The binder covers a mixed surface on a DUF1801 domain-containing protein from Proteiniclasticum sediminis, made up of part of a helix, several strands and nearby loops. The binder is a nanobody, numbered sequentially along its chain, as is the target. All structures and outcomes described here are computed, and none has been measured.

Target sequence: MKENEQEDPMMPNEIDAYIAACPAEVQEKLKALREVIREEAPLAKEKISYGLPTFHQEQNLIHFAAFEGHIGVYPGSEAMEVFAEELKGYSTSKGTIRIPLTEPLPFPLIRRIVQYRLKAVEALKEERKRKKAEKAAQKKS

Starting nanobody: QVQLVESGGGLVQAGGSLRLSCAASGSISDVFAVGWYRQAPGKQRELVAAIIGVYLTVYADSVKGRFTLSRDNAKNTVYLQMNSLKPEDTAVYYCNVQDDEPYWGQGTQVTVSS

Backbone model:
Amino acid sequence: MKENEQEDPMMPNEIDAYIAACPAEVQEKLKALREVIREEAPLAKEKISYGLPTFHQEQNLIHFAAFEGHIGVYPGSEAMEVFAEELKGYSTSKGTIRIPLTEPLPFPLIRRIVQYRLKAVEALKEERKRKKAEKAAQKKS
Amino acid sequence: QVQLVESGGGLVQAGGSLRLSCAASGSISDVFAVGWYRQAPGKQRELVAAIIGVYLTVYADSVKGRFTLSRDNAKNTVYLQMNSLKPEDTAVYYCNVQDDEPYWGQGTQVTVSS
Repeated sequence: MKENEQEDPMMPNEIDAYIAACPAEVQEKLKALREVIREEAPLAKEKISYGLPTFHQEQNLIHFAAFEGHIGVYPGSEAMEVFAEELKGYSTSKGTIRIPLTEPLPFPLIRRIVQYRLKAVEALKEERKRKKAEKAAQKKS
Repeated sequence: QVQLVESGGGLVQAGGSLRLSCAASGSISDVFAVGWYRQAPGKQRELVAAIIGVYLTVYADSVKGRFTLSRDNAKNTVYLQMNSLKPEDTAVYYCNVQDDEPYWGQGTQVTVSS
């Protein structure tokens, strides 16, 4: 039972393994990106989902990945629409923002995207709570 | 939509080698992961090896040191080099490409005789 509150010593973080496998310059960019997301979403959990480094809070907030020549940032299709004007300078497709490795990561924009995603997942959580309360009230009537 | 065509399976004696190939109908350079799974009769499908993104390759413990996963983006092909094969490696091997949706090949039979 909760004798295992004290889990065995930490397994390597899957995102740690992902980053460590990258070339040195890519590692620096991914570490900076990860820290920016941590600062904006301090309650999010880190995992690999769909083969991608992922931050999850209520649902998947944002994914990122490294490819030859670019870093991909995956904030979800709704966020891609909301930020479309600011994203015009980037190659985009399939919910991804492609940031060339020759370019600095746009951290102010990434922060705003994460802030938007947090509001969206919190709104969804509140919607689920309201529907659950309505369903419980219907069963009592 | 990506179609995957596997080849290279067959019958081989224990200690032998096989090379599996998986040809994709479209680009795999920006997919999230590529790899191979296998399923033996009466067992659950299990991961054999995957390249996650571009740089991270992972292997099942049972195949480490014997199998090598690689890819050729110019040919949109994923390879699994299988050396020092054992009867326990007998299974149907499935190519997998993880993008927005998972894509699977039809499977290729690998049979390792003692």

At the outset, the binder's CDR1 pairs Asp30 with target Arg98 and lays Phe32 on target Leu52 and Tyr74. CDR2 covers the target's helical Tyr18 and Ala21, the adjoining Cys22 and Pro23, and Gly51 and Phe67. CDR3 reaches target Tyr50 and Lys94. Each design is built on, and compared with, the best so far, called the template.

## Design 1: positions 55 and 56

Tyr55→Ser with Leu56→Tyr, both in CDR2, is predicted to strongly disfavor binding. In the template, Tyr55 rests on target Ala21, Cys22 and Pro23, and Leu56 on target Tyr18 and Ala21. The variant cannot be placed reliably. Losing a broad aromatic face is a plausible cause, although the mutations are not separated here.

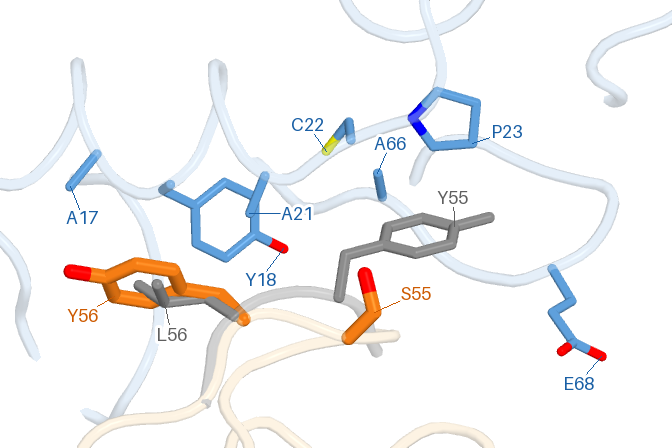
Tyr55→Ser and Leu56→Tyr, laid onto the template's pose near target Tyr18, Ala21 and Pro23, with old side chains gray, new ones orange and target residues blue. Only one of the repeated predictions is pictured each time, with dashes for its possible hydrogen bonds; the text counts only contacts that most of the models share.

## Design 2: position 100

One would expect the Asp100→Ala variant to bind more weakly than the template. Asp100, in CDR3, lies against target Lys94, whereas alanine makes no lasting contact. Binder Leu47 picks up target Met10, but this apparently does not make up for removing a polar group beside the lysine's loop.

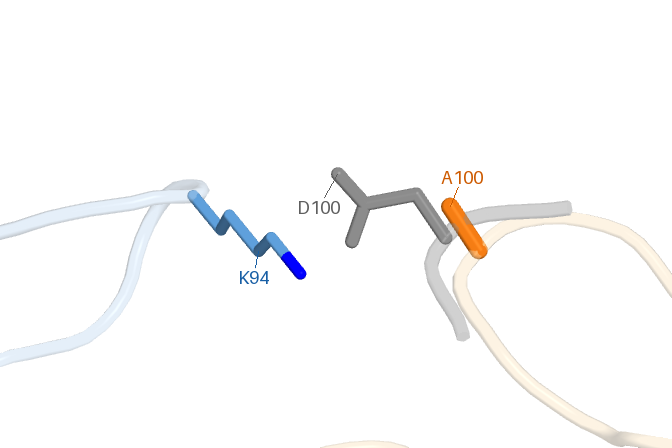
Asp100→Ala beside target Lys94.

## Design 3: position 99

The Asp99→Ser variant forms a tighter predicted complex and becomes the template. CDR3 gives up a salt bridge to target Lys94, and the serine only grazes target Tyr50, while binder Phe32 gains contact with target Gly51. Exposed salt bridges often barely repay the cost of shedding water, which may explain why this one is dispensable.

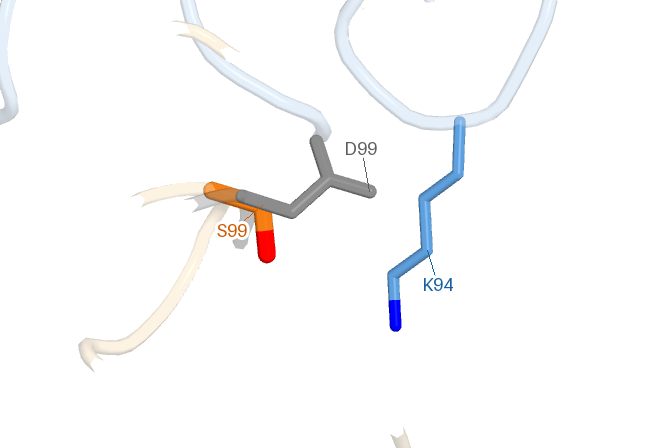
Asp99→Ser beside target Lys94.

## Design 4: positions 52 and 56

Ile52→Gln with Leu56→Val is computed to be a loss. Gln52 keeps target Gly51 but leaves Tyr18, and Val56 trades target Ala21 for Tyr18. The binder shifts: its Tyr55 reaches target Ala66, but Asp30 loses target Arg98, and Phe32 loses target Tyr50 and Gly51. Reduced nonpolar bulk against the helix may be what unsettles CDR1.

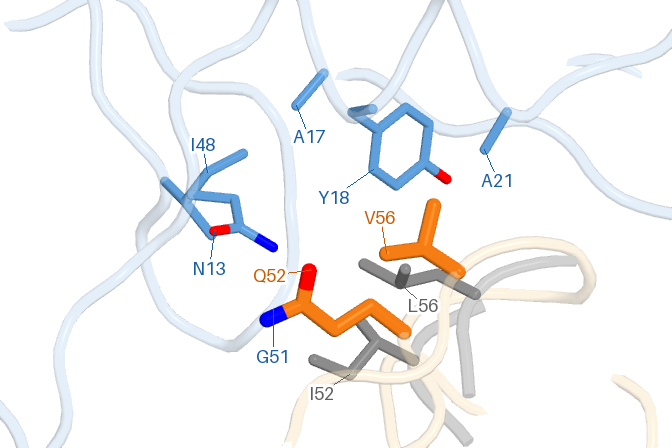
Ile52→Gln and Leu56→Val near target Tyr18, Ala21 and Gly51.

## Design 5: positions 30, 53 and 55

After Asp30→Ser, Gly53→Pro and Tyr55→Val, the predicted affinity is far lower. No dependable binding arrangement emerges. The mutations remove the charge facing target Arg98, stiffen the backbone beside target Tyr18 and take the ring off target Pro23, and any of these could be responsible.

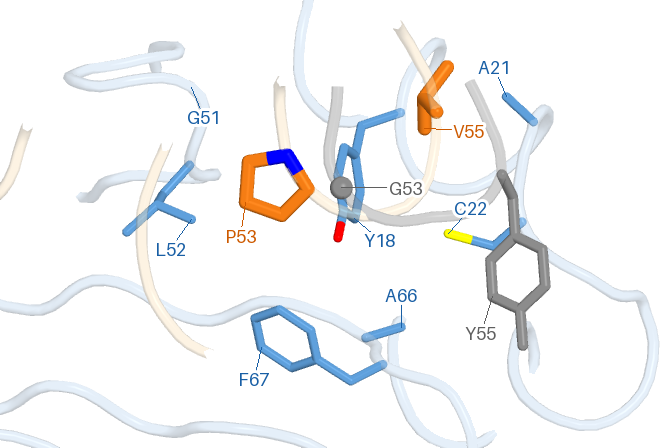
Gly53→Pro and Tyr55→Val near target Tyr18, Ala21 and Cys22.

## Design 6: positions 34, 52 and 98

Together, Val34→Met, Ile52→Leu and Gln98→Asp favor binding in the model, and all pass into the template. Binder position 34 has no stable contact either way, Leu52 keeps target Tyr18 but releases Gly51, and Asp98 only brushes target Tyr50. Binder Phe32 loses target Tyr50 and Gly51, while Asp30 gains packing on target Phe67 and a hydrogen bond to His70. Better seating of Asp30 may underlie the gain, but no single mutation can be credited.

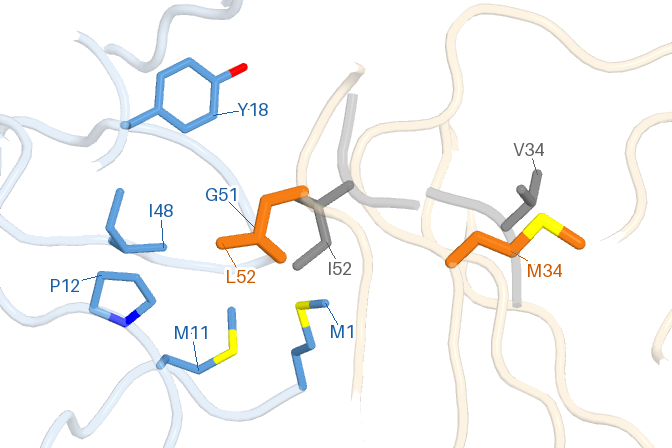
Ile52→Leu and Val34→Met with target Tyr18, Ile48 and Gly51.

## Design 7: positions 98 and 100

With Asp98→Lys and Asp100→Glu, one would expect tighter binding, and both are carried forward. Lys98 packs against target Tyr50, which the aspartate hardly reached. Asp100 has no persistent contact in this template, but Glu100 hydrogen-bonds to target Ser93 and Thr96. Extra length probably helps both: lysine offers a hydrocarbon stem to the ring, and glutamate carries its carboxylate farther.

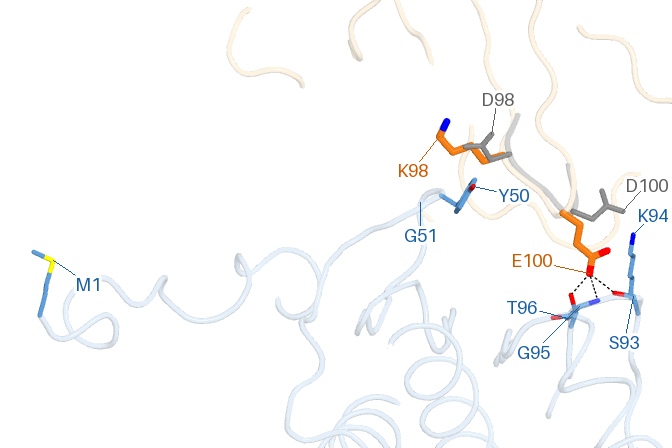
Asp98→Lys and Asp100→Glu near target Tyr50, Ser93 and Thr96.

## Design 8: position 58

The modelled Val58→Ile complex is about as tight as the template's, which is retained. Isoleucine extends from CDR2 to target Met11, where valine made no consistent contact. This patch near the target's N-terminus seems to contribute little.

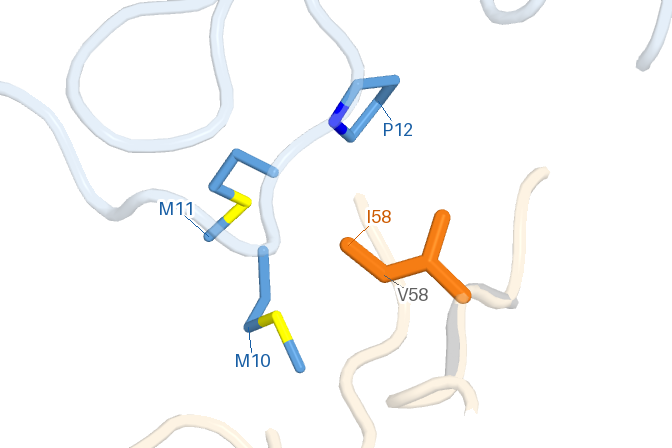
Val58→Ile near target Met11, with the old binder laid onto the new pose.

## Design 9: positions 54, 56 and 101

Val54→Ala, Leu56→Tyr and Glu101→Gly are together computed to be roughly neutral, and are not kept. Ala54 holds target Phe67, loses Glu68 and forms a backbone hydrogen bond with Ala66. Tyr56 covers target Ala17, Tyr18 and Ala21, as leucine does. The backbone of Gly101 bonds to target Tyr50, and binder Tyr55 and Pro102 gain target Ala66 and Tyr50, respectively. However, Glu100 loses target Ser93 and Thr96, so gains and losses may cancel. Tyrosine's acceptance at 56 points toward Tyr55→Ser as the problem in design 1.

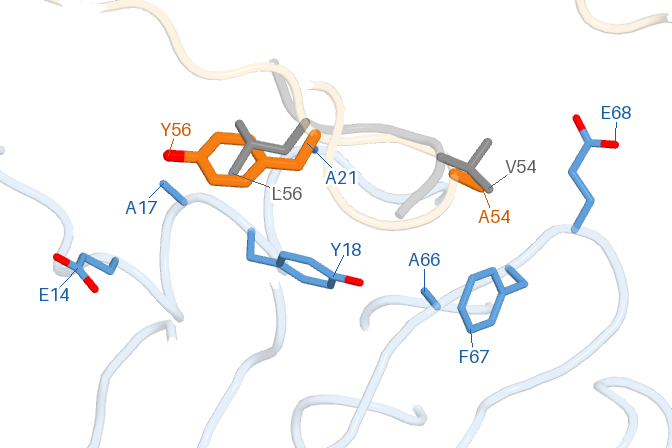
Val54→Ala and Leu56→Tyr near target Tyr18, Ala21, Ala66 and Phe67.

## Design 10: positions 29, 52 and 55

After Ser29→Ile, Leu52→Glu and Tyr55→Phe, the modelled affinity falls sharply. The contacts do not explain this: Ile29 still skims target Arg98, Glu52 still meets Tyr18, and Phe55 still covers Ala21, Cys22 and Pro23. Burying a carboxylate against Tyr18 is a likely cost, though the other mutations may contribute.

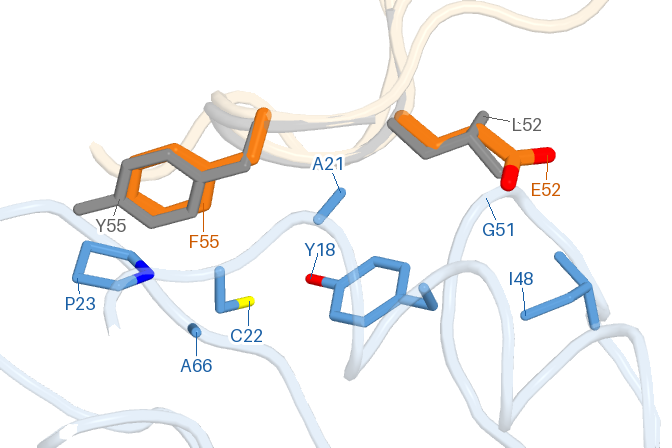
Leu52→Glu and Tyr55→Phe near target Tyr18, Ala21 and Pro23.

## Design 11: position 56

Leu56→Phe has an approximately neutral influence on predicted binding, so leucine stays. Both side chains lie on target Ala17, Tyr18 and Ala21. As design 9 also suggests, this helix face has room for a ring but does not reward one.

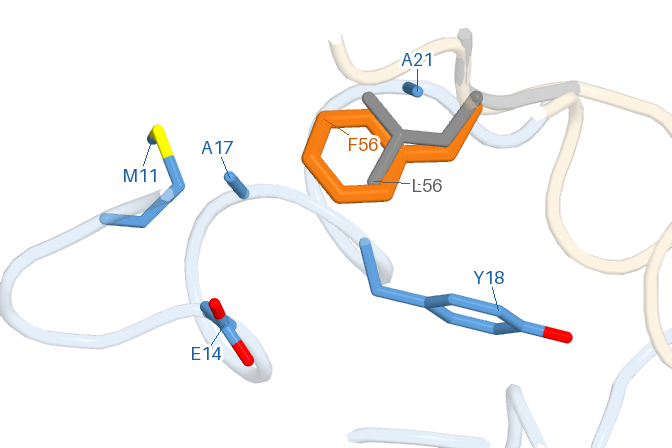
Leu56→Phe against target Ala17, Tyr18 and Ala21.

## Design 12: position 53

One would expect the Gly53→Ile variant to bind far more weakly. Gly53 sits in light contact with target Tyr18, Ala66 and Phe67. Isoleucine packs on Phe67, but binder Val54 moves from target Phe67 and Glu68 to Tyr18, Ala21 and Cys22, and Tyr55 loses Ala21. CDR2 appears to need glycine's small size or backbone freedom, consistent with the proline result in design 5.

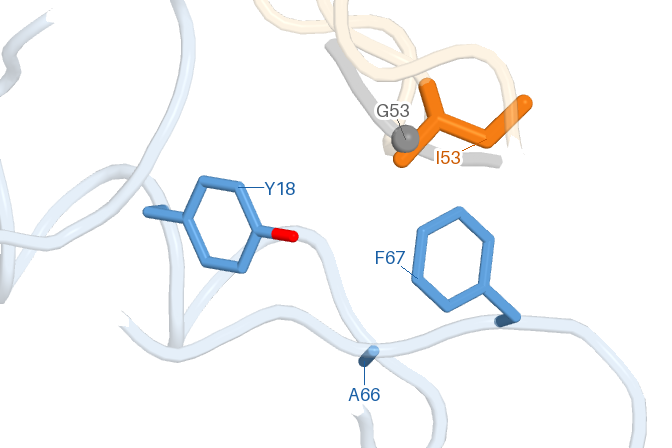
Gly53→Ile among target Tyr18, Ala66 and Phe67.

## Design 13: position 52

The Leu52→Tyr variant is predicted to form a looser complex than the template. Tyrosine keeps target Tyr18 and adds Gly51, so contact alone does not account for the decline. Taken with the glutamine and glutamate variants, it suggests that the site prefers a medium-sized aliphatic side chain.

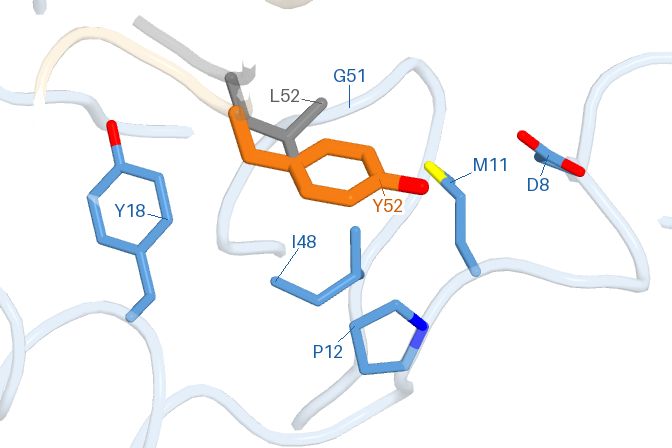
Leu52→Tyr near target Tyr18 and Gly51.

## Design 14: position 30

Asp30→Leu comes out as a predicted loss. Leucine still packs on target Phe67 but can make neither the hydrogen bond to His70 nor the salt bridge to Arg98, and binder Glu100 also loses target Thr96. The value of Asp30 therefore seems to lie in its carboxylate.

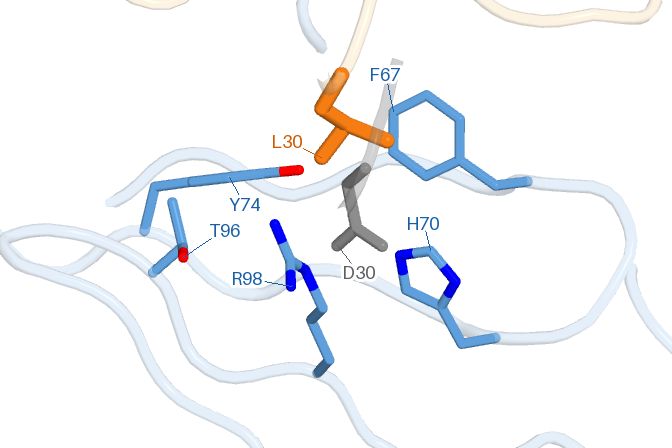
Asp30→Leu near target Phe67, His70 and Arg98.

## Design 15: positions 30 and 98

After Asp30→His and Lys98→Thr, the computed affinity is lower. His30 only grazes target Phe67 and His70 and has no bridge to Arg98. Thr98 maintains the packing on target Tyr50, while binder Val54 loses target Glu68. The missing negative charge is the likelier cause, given design 14.

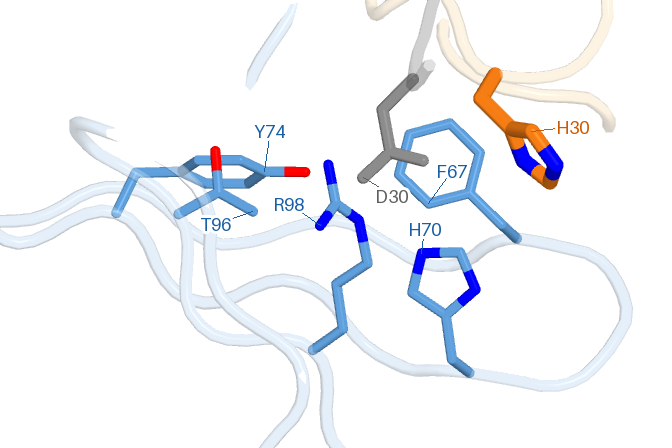
Asp30→His near target Phe67, His70 and Arg98.

## Design 16: positions 29 and 100

Ser29→Asp with Glu100→Asp leaves predicted binding about level, and the template stands. Asp29 turns a glancing contact with target Arg98 into a salt bridge. The shorter Asp100 loses the hydrogen bonds to target Ser93 and Thr96 and just reaches Tyr50. The two effects may offset each other.

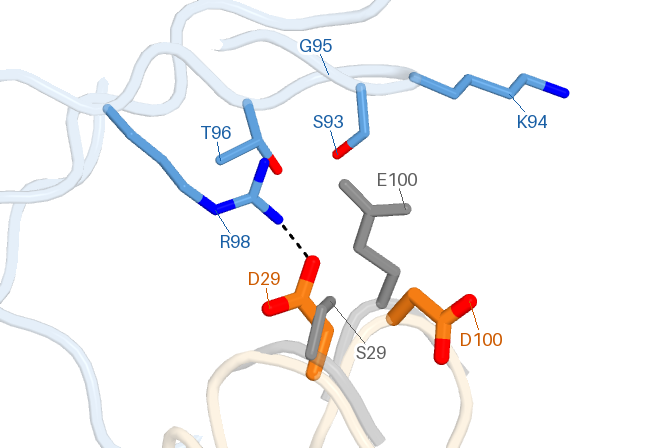
Ser29→Asp and Glu100→Asp near target Ser93, Thr96 and Arg98.

## Design 17: position 55

One would expect weaker binding from Tyr55→Met. Where tyrosine spans target Ala21, Cys22 and Pro23, methionine makes only slight contact with Ala21, and binder Val54 loses target Glu68. A flexible hydrophobic chain is apparently a poor substitute for a flat ring here.

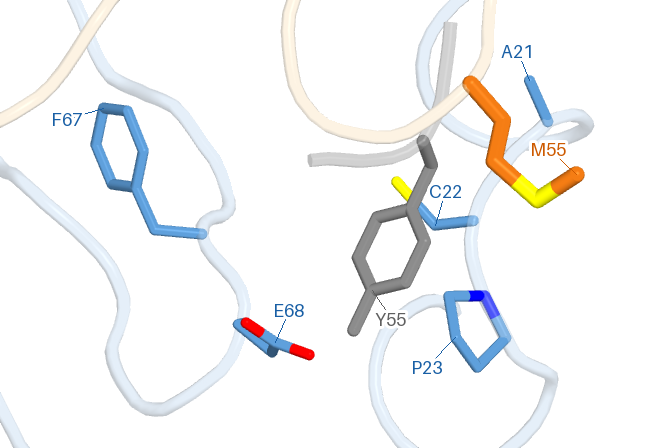
Tyr55→Met near target Ala21, Cys22 and Pro23.

## What the target favors

The best design overall is design 7, which differs from the start by Val34→Met, Ile52→Leu, Gln98→Lys, Asp99→Ser and Asp100→Glu. It is predicted to bind far better than the starting nanobody, with a confidently modelled interface.

Final sequence: QVQLVESGGGLVQAGGSLRLSCAASGSISDVFAMGWYRQAPGKQRELVAAILGVYLTVYADSVKGRFTLSRDNAKNTVYLQMNSLKPEDTAVYYCNVKSEEPYWGQGTQVTVSS

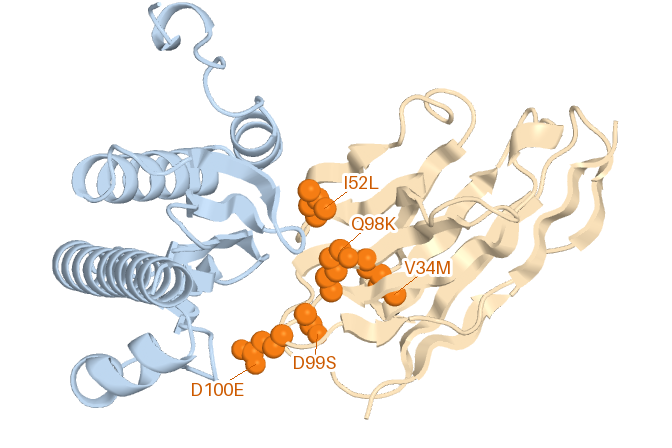
The final complex, with the target pale blue, the binder pale orange and side chains that differ from the start as orange spheres.

The predictions favor a largely nonpolar CDR2 flanked by well-placed acids. CDR2 does best with leucine at 52 against target Tyr18, glycine at 53 and tyrosine at 55 over target Ala21, Cys22 and Pro23. Val54 covers target Phe67 and Glu68, and position 56 accepts leucine or an aromatic ring on the helix.

In CDR1, the predictions favor aspartate at 30, facing target His70 and Arg98. Phe32, never varied, packs on target Leu52, Phe67 and Tyr74. In CDR3, serine is preferred to aspartate at 99, and the best combination pairs Lys98 on target Tyr50 with Glu100 reaching target Ser93 and Thr96.

The changes to avoid, on these predictions, are bulk at binder position 53, polar or aromatic side chains at 52, loss of the ring at 55 and loss of the charge at 30. An added contact is not enough in itself, since several variants gain one without any predicted improvement.